# Nanobody variants against a bacterial DUF3037 protein

The target was a DUF3037 domain-containing protein from Bacteria.

Target sequence: MPAPSSYDYAVIRLVPSVERGECINVGVILYCRTRRFLGVLTQLDSQRVLTLAPDIDLDAIREHLDTLMLISSGDPAVGSLSQLSQPERFHWLVSPRSTIIQISPVHSGLCTDPEAALQHLLKTMVPVTSAQAISSRSEYR

Starting nanobody, numbered sequentially along the chain: QLQLVESGGGLVQAGGSMRLSCAASRNDDYTVYGWHRQAPGKQRELVAKIFSKITAYADSVKGRFTISRDNTKNTVYLQMNSLKVEDTAVYYCAATNLVSGQDYWGQGTQVTVSS

Modelled complex:
Amino acid sequence: MPAPSSYDYAVIRLVPSVERGECINVGVILYCRTRRFLGVLTQLDSQRVLTLAPDIDLDAIREHLDTLMLISSGDPAVGSLSQLSQPERFHWLVSPRSTIIQISPVHSGLCTDPEAALQHLLKTMVPVTSAQAISSRSEYR
Amino acid sequence: QLQLVESGGGLVQAGGSMRLSCAASRNDDYTVYGWHRQAPGKQRELVAKIFSKITAYADSVKGRFTISRDNTKNTVYLQMNSLKVEDTAVYYCAATNLVSGQDYWGQGTQVTVSS
């Protein structure tokens, strides 16, 4: 078994009313320095979001989350942020914000595969309205 | 394995238009799709890329080419207008996974612009 590597992660949160503080998890940021890995995955469940905030602009939220994923990869489409190093992009991604897209405190863990750890954290931390679970039961009559 | 299959290439007169299509074998939310081209004797170059609604273009094609994606059909398009002889090349559909960094390529489709 390869030796485990330490990683840092944060949860991306949608906070439609900063004053009320109600939020939904919508993604995960994970950084593993020793494996030179920085990744962002998001999951925006429109049913859950519209239940919490019926008037929210889902397209704008989607575009913001997609930009965070591009920043993590260092894609040139994000302009000057693509010139930052991987650790600098992680620090930018997890910086505190006062917008409706906010980031949780950073937490640590251990993994042997940071890509798999990121995918597992997404499933664990970002629940969705499960149309698949409902559909699976519909096949039993 | 993500598979990419291009179609829509062929012969077109300068000033004309053409749309390329790229069918992807699966749908996901973390892959950047794009088009590259390679003219004879030249290096392969980026033409356009798209992730969600975020796009980027090579300077040589800005204002003439438009990349778009239909998630319901797992298909990426390149609309090419005001074609020039210099646009003659083999066009490749490409995809890059934002998490793993893995690249995927199609087999290419020939576009020939005649004067």
């Amino acid at each position: 078994m390869p030796a485990p590597s330490s990683y840092d992660y944060a949860v991306i949160r949608l906070v439609p009313s900063v004053e009320r503080g109600e939020c939904i998890n919508v993604g995960v940021i994970l950084y593993c320095r020793t494996r030179r890995f920085l990744g962002v995955l998001t999951q925006l469940d429109s049913q859950r979001v519209l239940t919490l905030a019926p008037d929210i602009d889902l397209d704008a939220i989607r575009e913001h989350l997609d930009t965070l994923m591009l920043i993590s990869s260092g894609d040139p489409a994000v302009g000057s942020l693509s010139q930052l190093s991987q650790p600098e992009r992680f620090h930018w991604l997890v910086s505190p914000r006062s917008t409706i897209i906010q980031i949780s405190p950073v937490h640590s863990g251990l993994c042997t595969d940071p890509e798999a750890a990121l995918q597992h954290l997404l499933k664990t931390m970002v629940p969705v309205t499960s149309a698949q679970a409902i559909s699976s039961r519909s096949e039993y009559r | 394995q993500l598979q990419l299959v291009e179609s829509g290439g062929g012969l077109v007169q300068a000033g004309g238009s053409m749309r390329l299509s790229c069918a992807a074998s699966r749908n996901d939310d973390y892959t950047v799709y794009g088009w590259h081209r390679q003219a004879p004797g030249k290096q392969r170059e980026l033409v356009a890329k798209i992730f969600s609604k975020i796009t980027a273009y090579a300077d040589s094609v800005k204002g003439r080419f438009t990349i778009s994606r239909d998630n319901t059909k797992n298909t990426v398009y390149l609309q090419m207008n005001s074609l020039k002889v210099e646009d003659t090349a083999v066009y490749y559909c490409a995809a890059t996974n934002l998490v793993s960094g893995q690249d995927y390529w199609g087999q290419g489709t020939q576009v020939t612009v005649s004067s």

All structures and effects on binding described here were inferred by computation, not measured.

## CDR3 and the target's strands

The first design changed binder V99 in CDR3 to tyrosine (V99Y) and ranked lower than the start, which remained the baseline. Valine had nestled against target F37 and L41 in the strands and against helical E115 and L118. The variant could not be placed with confidence, so the idea that the ring was too large for this mostly hydrophobic site is only an inference.

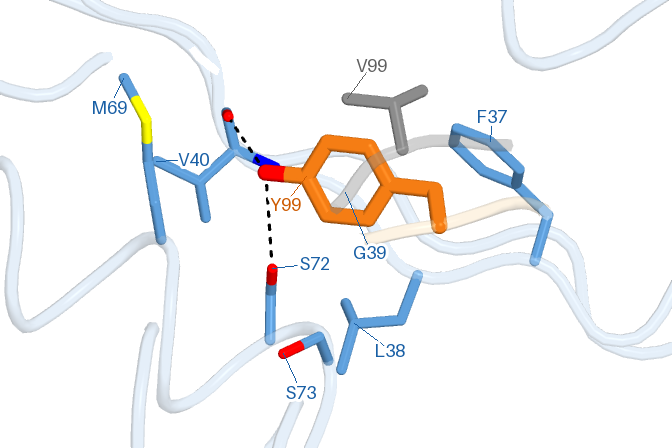
V99Y is shown with target F37, L38, V40 and M69, with the old side chain gray, the new one orange and target residues blue. In every panel, a dashed line is a polar contact in that particular model; the text counts only contacts that most of the models share.

## CDR1 and CDR2 across the loop, helix and strands

A56L, in CDR2, was predicted to bind better. Alanine had only grazed target A77, whereas leucine lay against both P76 and A77 in a target loop. The longer nonpolar side chain probably covered surface that a methyl group could not reach. This design became the baseline.

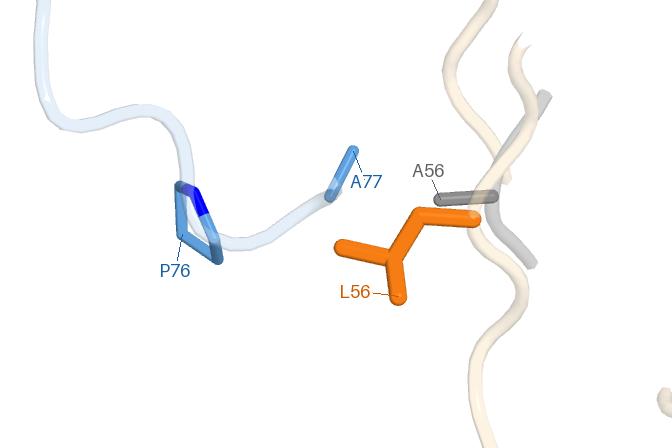
A56L is shown beside target P76 and A77.

Y30N, in CDR1, was strongly disfavored by the calculation and was set aside. The tyrosine had rested on target L41, and with asparagine no reliable pose emerged. In this background, a small polar amide seemed a poor substitute for an aromatic ring against a leucine.

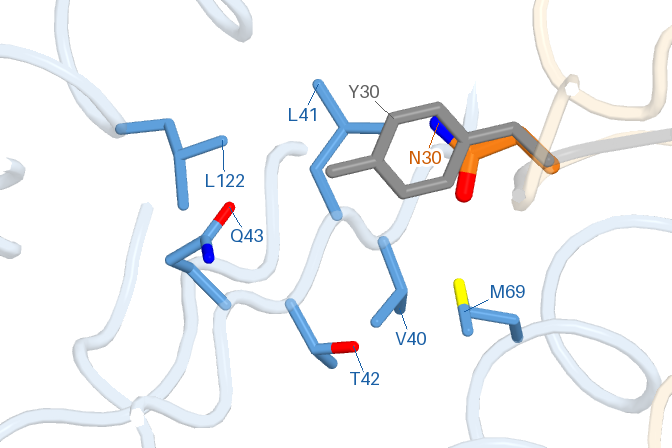
Y30N is laid onto the earlier pose, near target V40, L41, T42 and M69.

With S52G in CDR2, the design ranked higher and became the baseline. Serine had leaned on target D66 and hydrogen-bonded to it, while glycine made only marginal contact. Nearby, binder I54 gained a contact with target E63. Removing the side chain may have let CDR2 settle along the helix in a way that outweighed the lost bond.

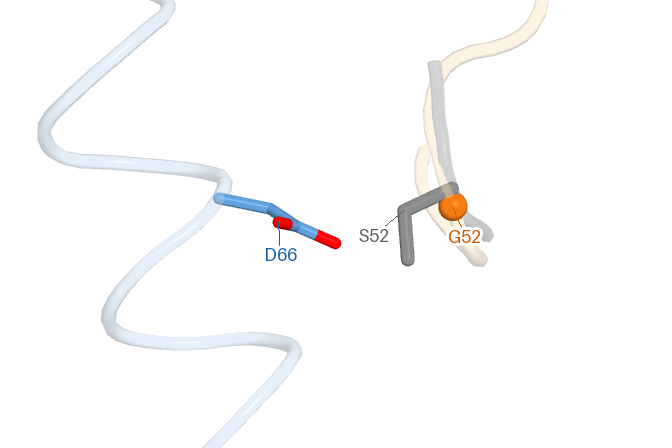
S52G is shown with target D66.

Y30N was then made on the baseline carrying G52, and ranked far lower. Here the tyrosine had touched target L41 and M69 and formed a hydrogen bond to the backbone of target T42. The asparagine variant gave no dependable pose, plausibly because a short side chain could not span those partners. Y30 stayed.

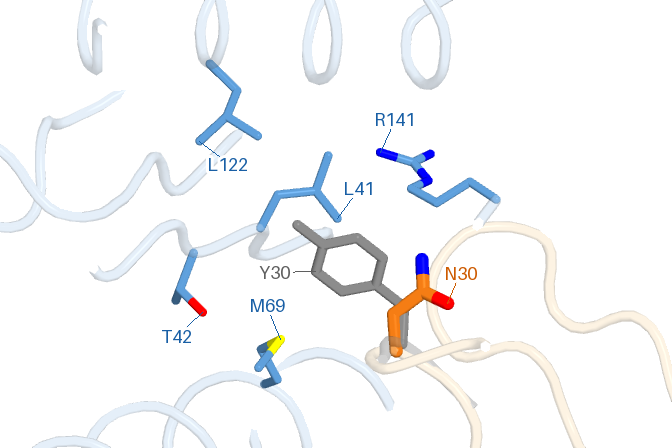
Y30N is overlaid on the earlier pose, with target L41, T42, M69 and L122.

The calculation disfavored G52T in CDR2, so glycine was kept. Where glycine had hardly met target D66, threonine pressed against it and formed a hydrogen bond, much as serine had. Both hydroxyl-bearing residues thus ranked below glycine, suggesting that room or backbone freedom mattered more here than that bond.

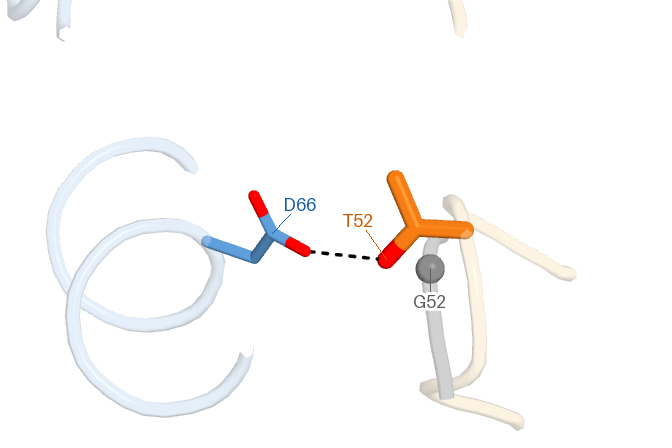
G52T is shown next to target D66.

F51N, also in CDR2, was predicted to bind far worse and was not kept. The phenyl ring had covered target D66, M69 and L70 on the helix, and the variant had no trustworthy placement. Methionine and leucine offer a greasy surface that suits a broad ring, and asparagine was probably too small and polar to bury it.

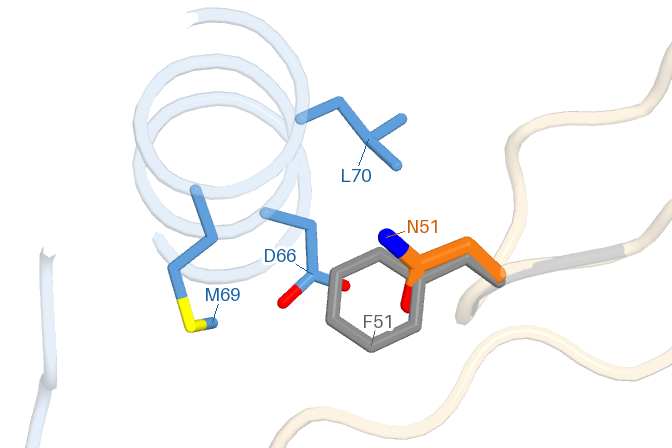
F51N is laid onto the earlier pose, against target D66, M69 and L70.

V32A, in CDR1, was favored and became the baseline. Valine had brushed target L70 and D75, while alanine made no lasting contact. Elsewhere, binder L98 gained target S73, and binder Y30 lost both its contact with target M69 and its hydrogen bond to the T42 backbone. These mixed shifts did not clearly explain the gain.

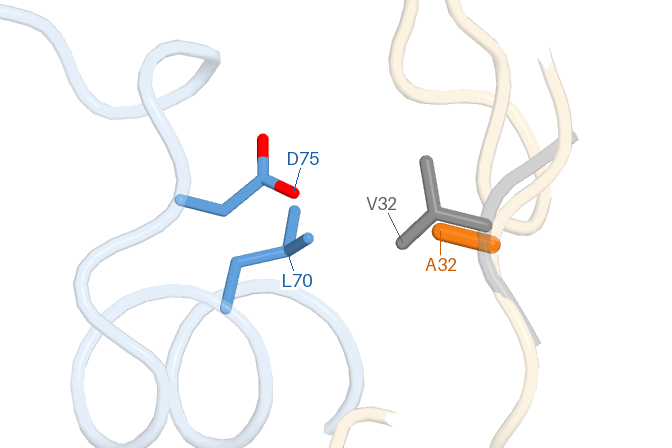
V32A is shown with target L70 and D75.

On the baseline carrying A32, Y30N ranked far lower and was dropped. Asparagine touched target L41 and M69, where tyrosine had touched L41, but the pose shifted. Binder K53 came against target D59, and binder I54 lost target E63. Keeping local contact at position 30 was evidently not enough to preserve the overall fit.

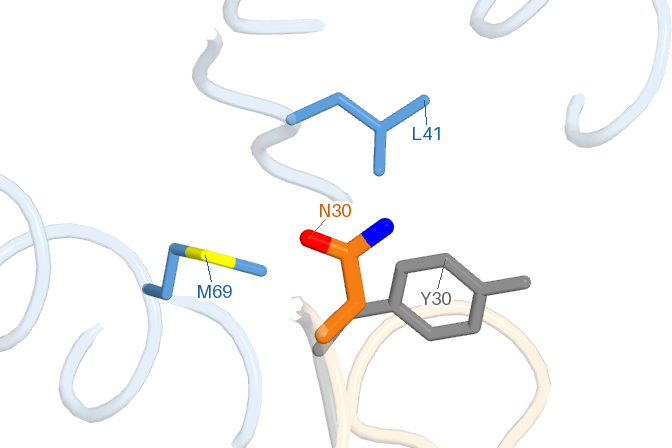
Y30N is shown with target L41 and M69.

G52T on the same baseline was strongly disfavored. Threonine again replaced glycine's faint touch on target D66 with close contact and a hydrogen bond, and this time the binder shifted. Its branched side chain may have been hard to accommodate so near the helix. G52 remained.

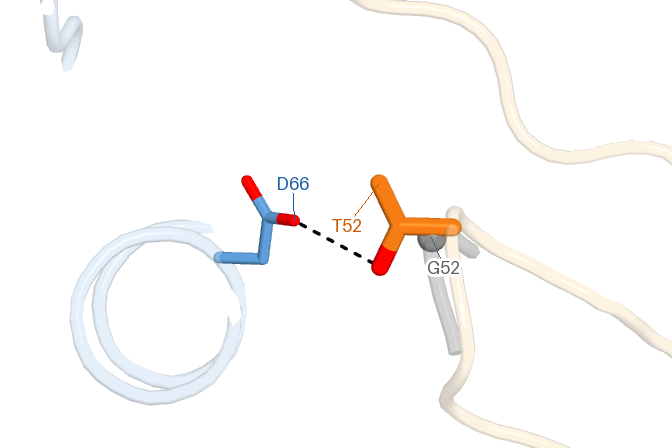
G52T is shown facing target D66.

Y30V was predicted to bind far worse, leaving the baseline unchanged. Tyrosine's contact with target L41 disappeared, valine found no steady partner, and the pose moved. Hydrophobic character alone appeared insufficient at this CDR1 position, perhaps because valine lacked the ring's reach.

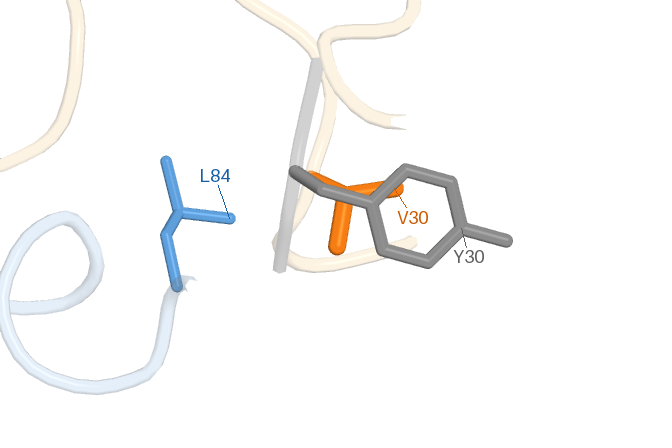
Y30V is shown with the old binder laid onto the new pose, near target L84.

## The three CDRs around the target's helices

The next design combined Y30N in CDR1 with N97H and D103V in CDR3, and it ranked higher. Binder position 30 traded target L41 for M69. H97 lightly touched target E115, where N97 had made no steady contact, and neither residue at binder position 103 held a contact with the target. No single change could be credited, although the contrast with Y30N alone suggested that the effect of asparagine depended on one or both CDR3 changes. All three entered the baseline.

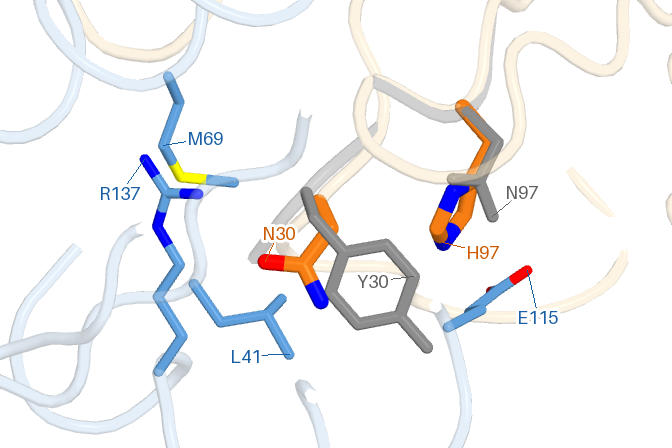
Y30N and N97H are shown with target L41, M69, E115 and R137.

G52D, in CDR2, ranked far lower and was discarded. Glycine had sat just within reach of target D66. With aspartate the binder took a different pose, in which D52 formed a salt bridge with target R97 and lay against target T99. Added bulk and a negative charge beside target D66 probably made the earlier arrangement unfavorable, and the new salt bridge did not compensate.

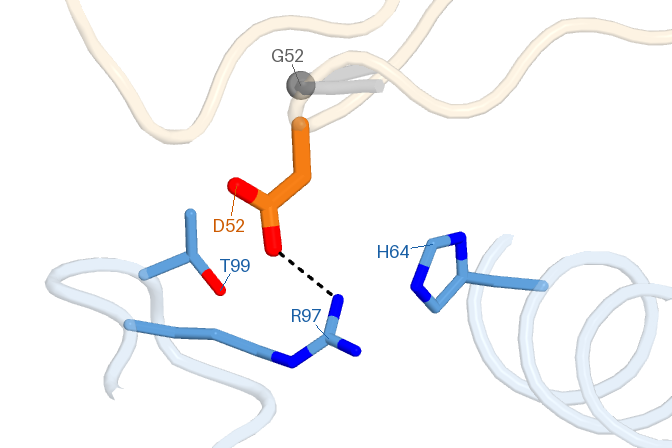
G52D is shown with the old binder laid onto the new pose, among target H64, R97 and T99.

D28L, in CDR1, left the ranking about the same, and D28 was retained. Neither aspartate nor leucine made a persistent contact with the target, which may be why exchanging a charged side chain for a nonpolar one mattered so little.

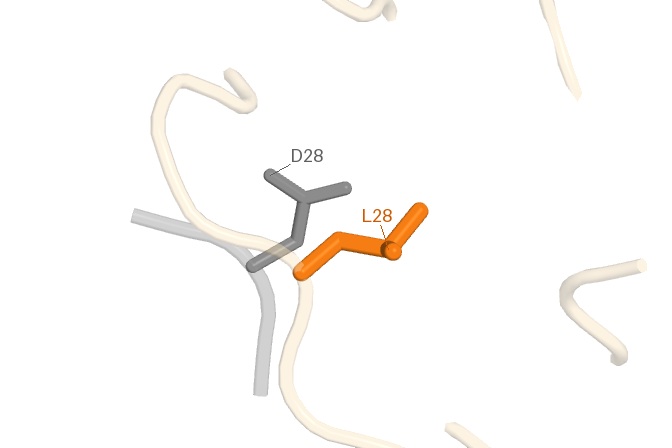
D28L is shown with no target residue close enough to be drawn.

L98Q, in CDR3, was predicted to bind about as well as the baseline. Glutamine kept leucine's contacts with target M69, L70 and S73 and added a hydrogen bond to S73. That bond may have just offset the cost of placing an amide against a partly nonpolar patch. The baseline kept L98.

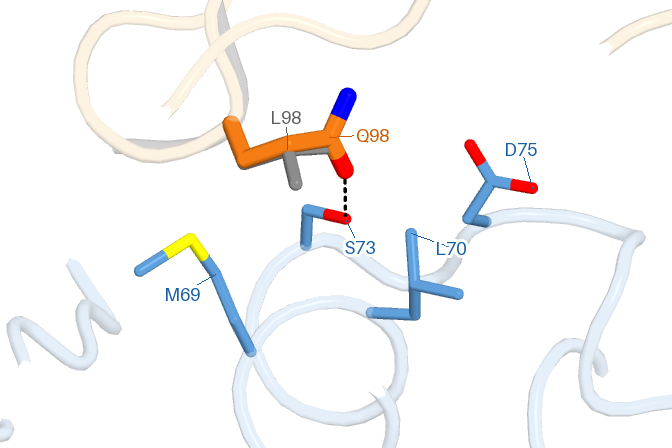
L98Q is shown with target M69, L70, S73 and D75.

Together, N30Y in CDR1, L56K in CDR2 and H97N in CDR3 were strongly disfavored, and none was kept. In the baseline, binder N30 had met target M69, L56 had covered target P76 and A77, and H97 had skimmed target E115. The variant could not be positioned reliably. Because Y30 and N97 had been tolerated in earlier baselines, a charged lysine against the nonpolar loop residues was a plausible cause. However, those baselines lacked V103, and L56K was never isolated.

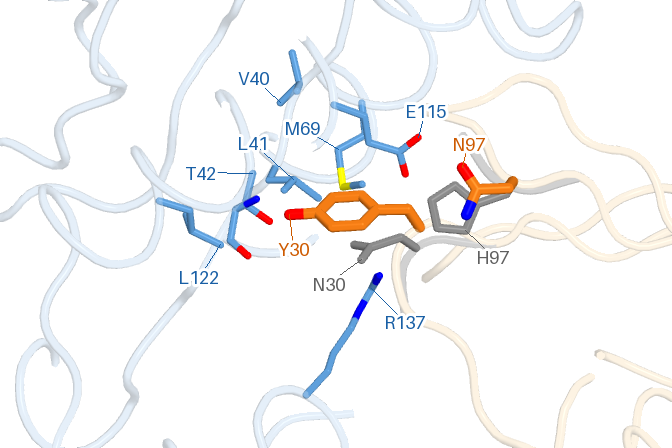
N30Y and H97N are laid onto the earlier pose, near target L41, T42, M69 and E115.

## The whole interface

The best design overall was the one that added Y30N, N97H and D103V to A56L, S52G and V32A. It ranked far higher than the start, and its interface was predicted with confidence.

Final sequence: QLQLVESGGGLVQAGGSMRLSCAASRNDDNTAYGWHRQAPGKQRELVAKIFGKITLYADSVKGRFTISRDNTKNTVYLQMNSLKVEDTAVYYCAATHLVSGQVYWGQGTQVTVSS

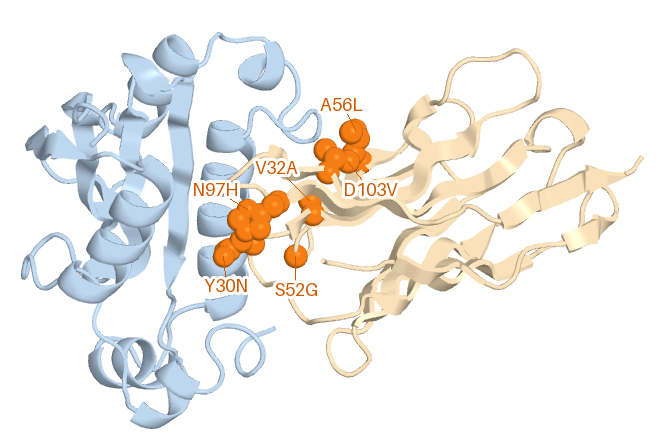
The whole final complex is shown with the target pale blue, the binder pale orange and the side chains that differ from the start as orange spheres.

The predictions favored a largely nonpolar center against the target's helix. Binder F51 covered target D66, M69 and L70, and its ring was strongly preferred to a small amide. Binder I54 lay along target E63, D66, T67 and L70, while position 98 met target M69, L70 and S73 about equally well as leucine or glutamine. Beyond that helix, leucine was preferred to alanine at binder position 56, against target P76 and A77. Compact valine was preferred to tyrosine at position 99, against target F37, L41, E115 and L118. Salt bridges from binder K49 to target D75 and from binder K53 to target D59 completed the modelled interface, though neither lysine was varied, nor was I54.

Small residues were favored at two binder positions: alanine at 32, and glycine at 52, where serine, threonine and aspartate all ranked lower despite making polar contacts. Position 30 depended on its setting, with tyrosine preferred over each single replacement and asparagine favored only alongside H97 and V103.

For this target, the predictions therefore favor keeping the hydrophobic contacts at binder positions 51, 56 and 99 and leaving room beside target D66. They argue against a side chain at 52, a bulky ring at 99, a small polar residue at 51, and shortening Y30 on its own.